Scientist: The target is a DsrE family protein.

Target sequence: MTAHLLIESGGPQTGPACERFLGDAARLARDGHQVVLFLVENGVTAAVPGTAPGVETFLSDGGELWVDTFSAAQRALPADDLTPRARLVEMDDVAAKLLEPRIRAVWH

Starting minibinder: GKSEILEIEYFEDYTKYTILYEDEEGEKFIVYLYWDRYNRLLLLQVKGEPIIEIEYLPDNEPLN

All structures and binding effects here are predictions from modelled interfaces, not measurements.

Binder loop residue N60 only grazes target R20. Would you classify predicted binding after N60→D as increased, decreased or unchanged?

Colleague: Increased, so this becomes the baseline. D60 still only grazes R20, while binder L33 gains contact with target V94. A negative charge near the arginine may help, though no salt bridge appears.

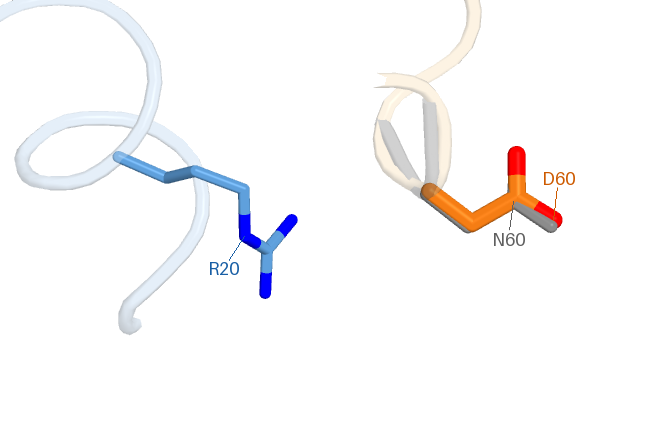
N60→D beside target R20, with the old side chain gray, the new one orange and target residues blue. Only one of the repeated predictions is pictured each time, with dashes for its possible hydrogen bonds; the text follows the consensus of the predictions, so the two can differ.

Scientist: Binder loop residue P62 brushes target D24. Tell me what P62→I does to affinity.

Colleague: Lowers it, in the prediction, so the baseline stays. I62 also just brushes D24. Binder D59 gains a hydrogen bond to target H108, and some packing is added, but binder L33 leaves target V94 and A95, and binder L57 leaves target V106. Those losses may outweigh the gains.

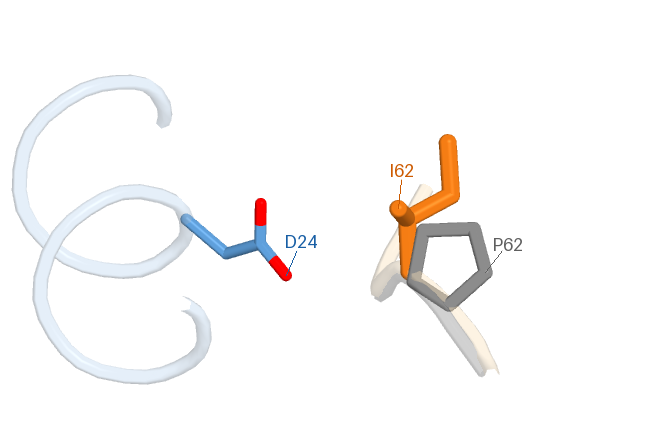
P62→I beside target D24.

Scientist: Binder L44, on strand 4, rests against target A95, L98 and L99. Binder L57 meets target F21, V106 and H108 and pairs backbones with W107. Would L44→I + L57→T be a step backward?

Colleague: Yes, predicted binding worsens sharply, and neither is kept. No reliable bound arrangement emerges. Both new side chains branch near the backbone and may fit poorly, but their effects can't be separated.

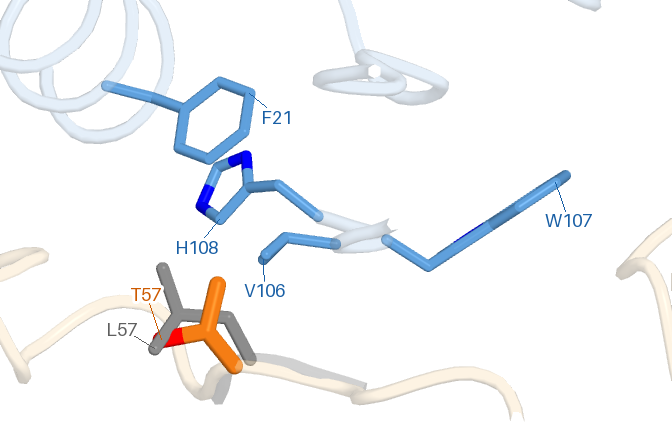
L57→T with target F21, V106, W107 and H108.

Scientist: Binder L63 nestles among target L6, D24, L28 and V106, with backbone hydrogen bonds to D24 and R27. What would you expect from L63→D?

Colleague: Expect much weaker binding, likely, so L63 stays. The binder can't be placed with confidence. Aspartate would bring negative charge into a largely hydrophobic pocket beside the acidic D24, which is probably costly.

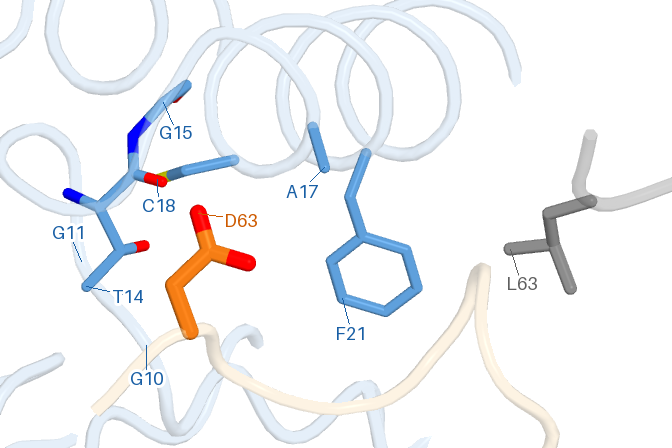
L63→D laid onto the earlier design's pose, with target residues including T14, A17, C18 and F21.

Scientist: Binder Y21, on strand 2, contacts target A96 and L99, and binder D59 contacts target A17. Is Y21→S + D59→N likely to strengthen binding?

Colleague: No, it is predicted to weaken it greatly, and both are dropped. N59 still meets A17, but S21 has no lasting contact. Binder S3 loses a hydrogen bond to target D92, and binder L33 loses target V94 and A95. Removing the ring's packing is a plausible cause, though the lost charge could also matter.

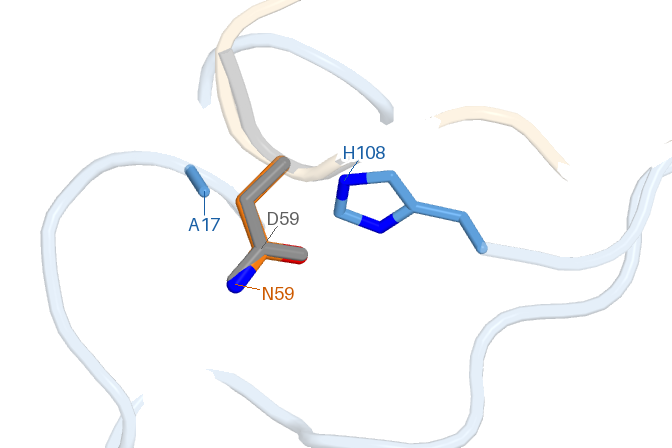
D59→N with target A17 and H108.

Scientist: Binder L44 lies against the target helix at A95, L98 and L99. How would you classify the effect of L44→M on binding?

Colleague: Decreased, as computed, so leucine remains. Methionine reaches the same residues, but binder S3 loses its hydrogen bond to the backbone of target D92, and binder L33 loses target V94. The longer, more flexible side chain may seat the sheet differently.

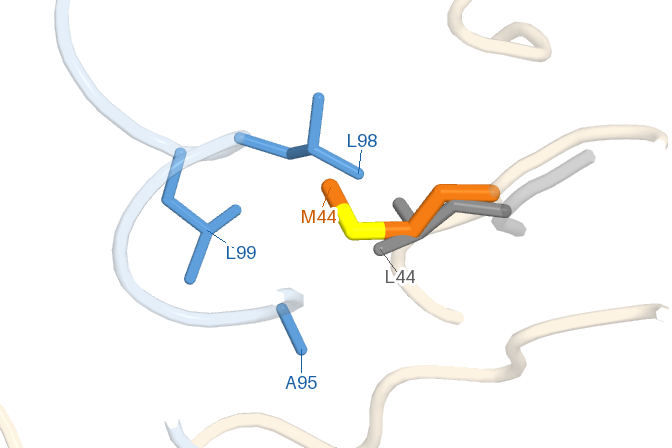
L44→M with target A95, L98 and L99.

Scientist: Binder L33, on strand 3, touches target M91, V94 and A95. What does L33→K do to affinity?

Colleague: Lowers predicted affinity steeply, so the baseline holds. There is no dependable pose to inspect. Burying a charge against this nonpolar patch is probably unfavorable.

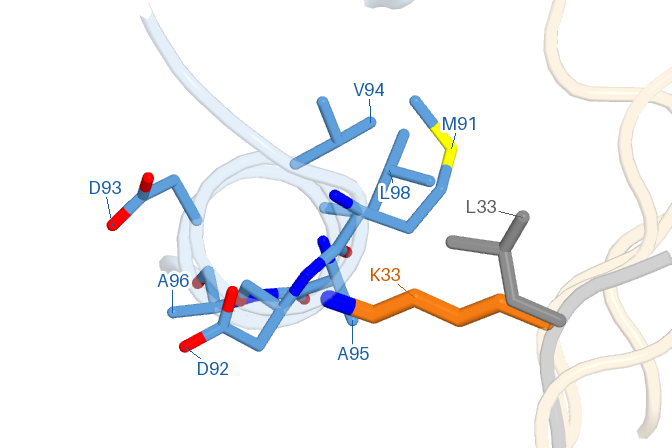
L33→K laid onto the earlier design's pose, with target residues including M91, V94 and A95.

Scientist: Binder Y21 covers target A96 and L99, while binder L63 fills the pocket at target L6, D24, L28 and V106. Would Y21→Q + L63→R be a step backward?

Colleague: Yes, modelled binding is far worse, and neither carries forward. The binder's placement becomes uncertain. Both replacements put polar groups against hydrophobic surfaces, so either could be responsible.

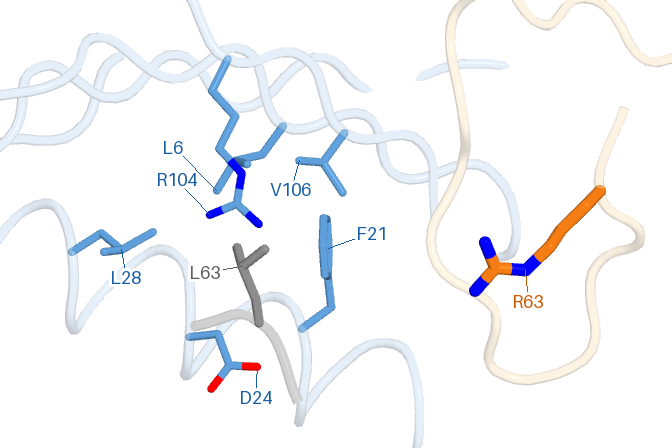
L63→R laid onto the earlier design's pose, with target residues including L6, D24, L28 and V106.

Scientist: Binder E55 forms a salt bridge with target R104, touches V106 and pairs backbones with A105 and W107. Binder D60 skims target R20. What would you expect from E55→Q + D60→S?

Colleague: Expect far weaker binding, so both acids stay. No trustworthy complex emerges. Each replacement removes a negative charge near a target arginine, so lost attraction is plausible at either site.

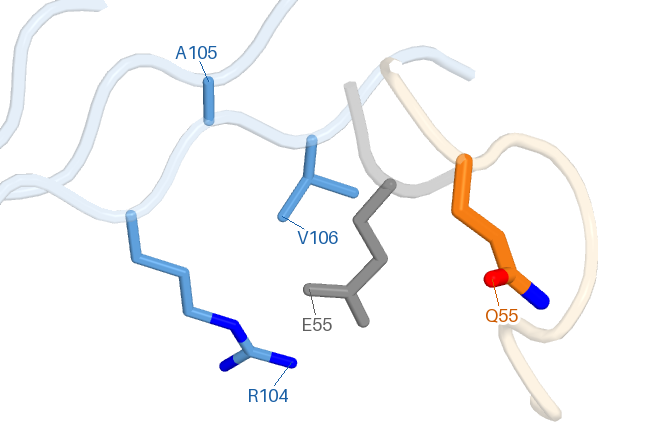
E55→Q laid onto the earlier design's pose, with target R104, A105 and V106.

Scientist: Binder L63 uses its side chain in that pocket and its backbone to bond with target D24 and R27. Is L63→P likely to strengthen binding?

Colleague: No, the prediction is much weaker binding, and leucine is retained. The pose is unresolved. Proline lacks leucine's reach and has no backbone NH, so both packing and hydrogen bonding could suffer.

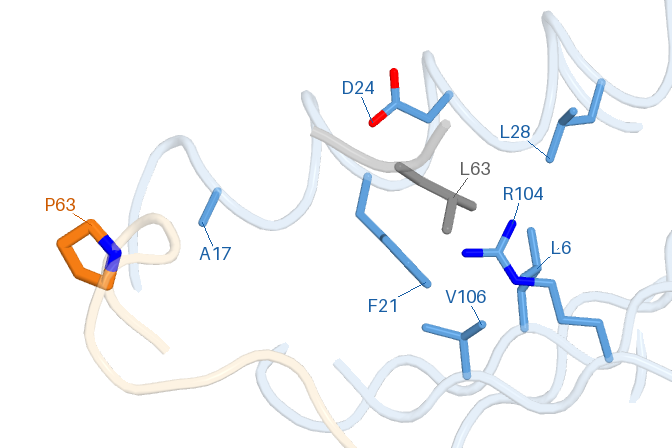
L63→P laid onto the earlier design's pose, with target residues including L6, F21, D24 and L28.

Scientist: Back at binder L33, against target M91, V94 and A95, classify the effect of L33→Y.

Colleague: Predicted binding is greatly decreased, leaving the baseline as it is. No convincing pose appears. Tyrosine may be too bulky here; together with the lysine result, that suggests a snug, nonpolar site.

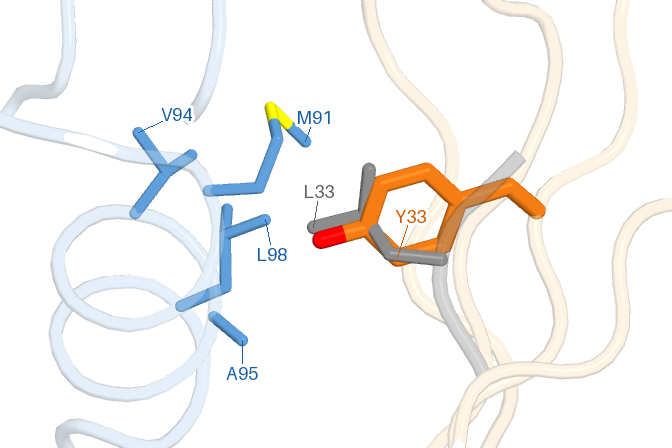
L33→Y with target M91, V94, A95 and L98.

Scientist: Binder E55 and L57 run along the target strand from R104 to H108, with L57 also touching target F21. Tell me what E55→D + L57→R does to affinity.

Colleague: Lowers it, by prediction, so neither is adopted. Both keep their backbone bonds to target W107, but D55 loses the R104 salt bridge and its A105 and V106 contacts. R57 keeps V106 and loses F21 and H108. Aspartate may be too short and arginine too polar, despite new contacts elsewhere, such as binder R37 with target E41.

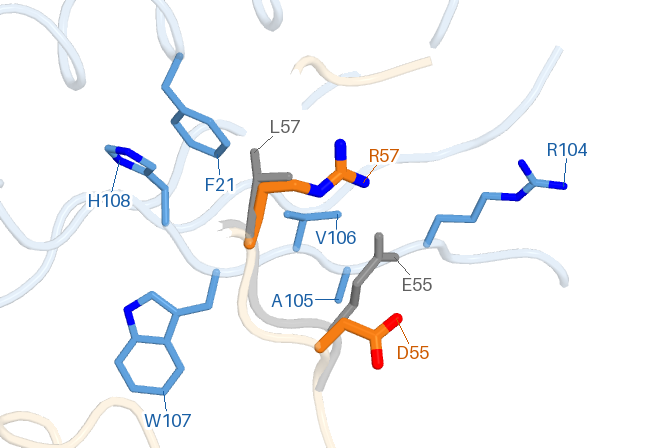
E55→D + L57→R with target F21 and R104 through H108.

Scientist: Binder Y21 leans on target A96 and L99. Would Y21→I be a step backward?

Colleague: No, a predicted step forward, and it joins D60 in the baseline. I21 contacts target A95 and A96, binder I19 gains A95, and binder F29 and V46 now reach target L99, although binder S3 and L33 lose some contacts. A compact hydrophobic residue may let its neighbors close around the helix.

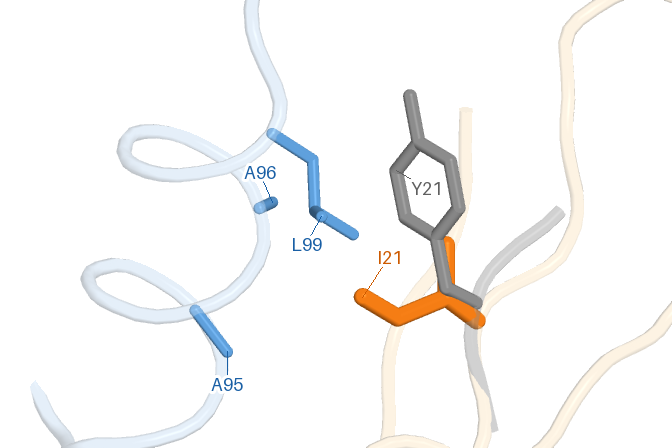
Y21→I with target A95, A96 and L99.

Scientist: Binder loop residue E12 makes no consistent target contact. What would you expect from E12→K?

Colleague: Expect roughly unchanged binding, so E12 stays. K12 makes no lasting contact either, though binder L33 regains target A95. The charge reversal is probably too far from the interface to matter.

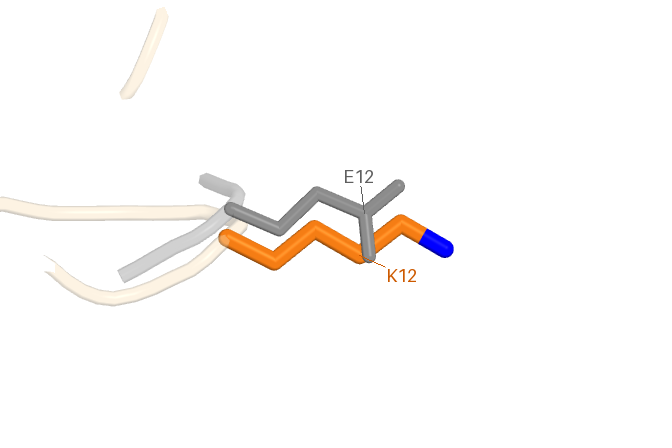
E12→K, with no target residue close enough to draw.

Scientist: Binder P62 still just brushes target D24. With I21 in place, is P62→I likely to strengthen binding?

Colleague: No, it is predicted to be about neutral, and the baseline stands. I62 lightly touches target R20 and D24. Binder D59 gains a hydrogen bond to target H108, and binder L57 loses target V106. This time binder L33 gains target A95, which may explain the milder result.

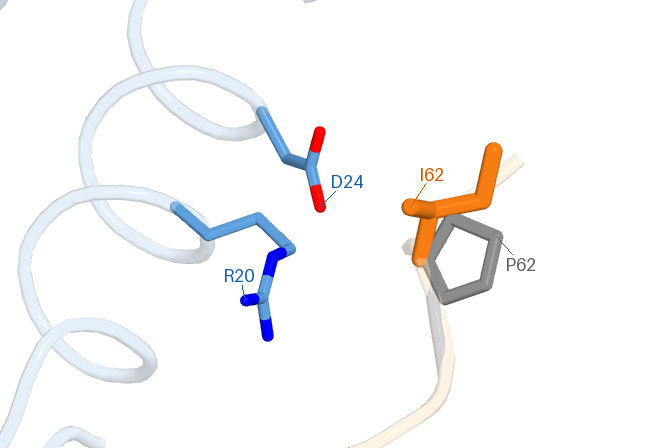
P62→I with target R20 and D24.

Scientist: Binder R40, on strand 4, lies against target W107, and binder P62 grazes target D24. Classify the effect of R40→K + P62→I.

Colleague: Predicted binding is greatly increased, and both enter the baseline. K40 only skims W107, as I62 does D24. Binder E4 gains a backbone hydrogen bond to target D92, and binder I5 and W35 reach target M91 and I7, respectively, while binder I19 and L41 lose contacts. Since P62→I alone is neutral on the same baseline, R40→K seems to matter, by itself or in combination. The local contacts don't explain so large a gain.

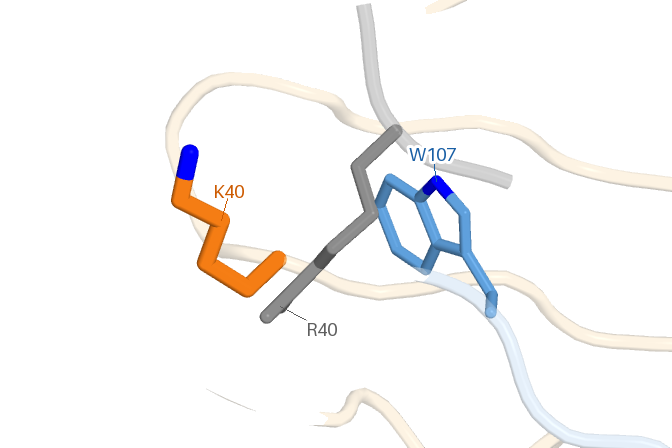
R40→K beside target W107, with the old binder laid onto the new pose.

Scientist: Which design is best overall?

Colleague: The one carrying Y21→I + R40→K + N60→D + P62→I. It is predicted to bind far better than the start, with a confidently modelled interface.

Final sequence: GKSEILEIEYFEDYTKYTILIEDEEGEKFIVYLYWDRYNKLLLLQVKGEPIIEIEYLPDDEILN

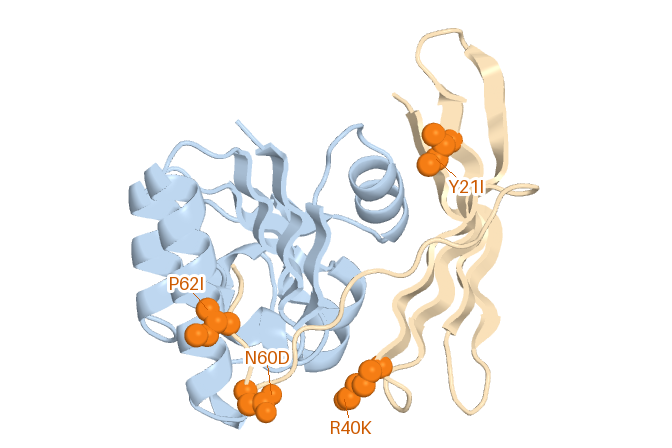
The final complex, with the target pale blue, the binder pale orange and side chains that differ from the start as orange spheres.

Scientist: What does this target want from a binder?

Colleague: The predictions favor a closely fitted hydrophobic face against the target helix from M91 to L99: isoleucine at binder position 21 and leucines at 33 and 44. Binder W35 also packs broadly, though no design varies it.

Along the binder's tail, they favor backbone pairing with target W107, a glutamate at 55 that reaches target R104, and leucines at 57 and 63 for the hydrophobic surfaces around target V106. At the edges, they prefer binder D60 near target R20, and binder K40 together with I62.

They argue against lysine or tyrosine at binder position 33, methionine at 44, and aspartate or proline at 63. Polar replacements at 21 and 57, and shortening or neutralizing E55, also look unfavorable, but that evidence comes only from paired replacements.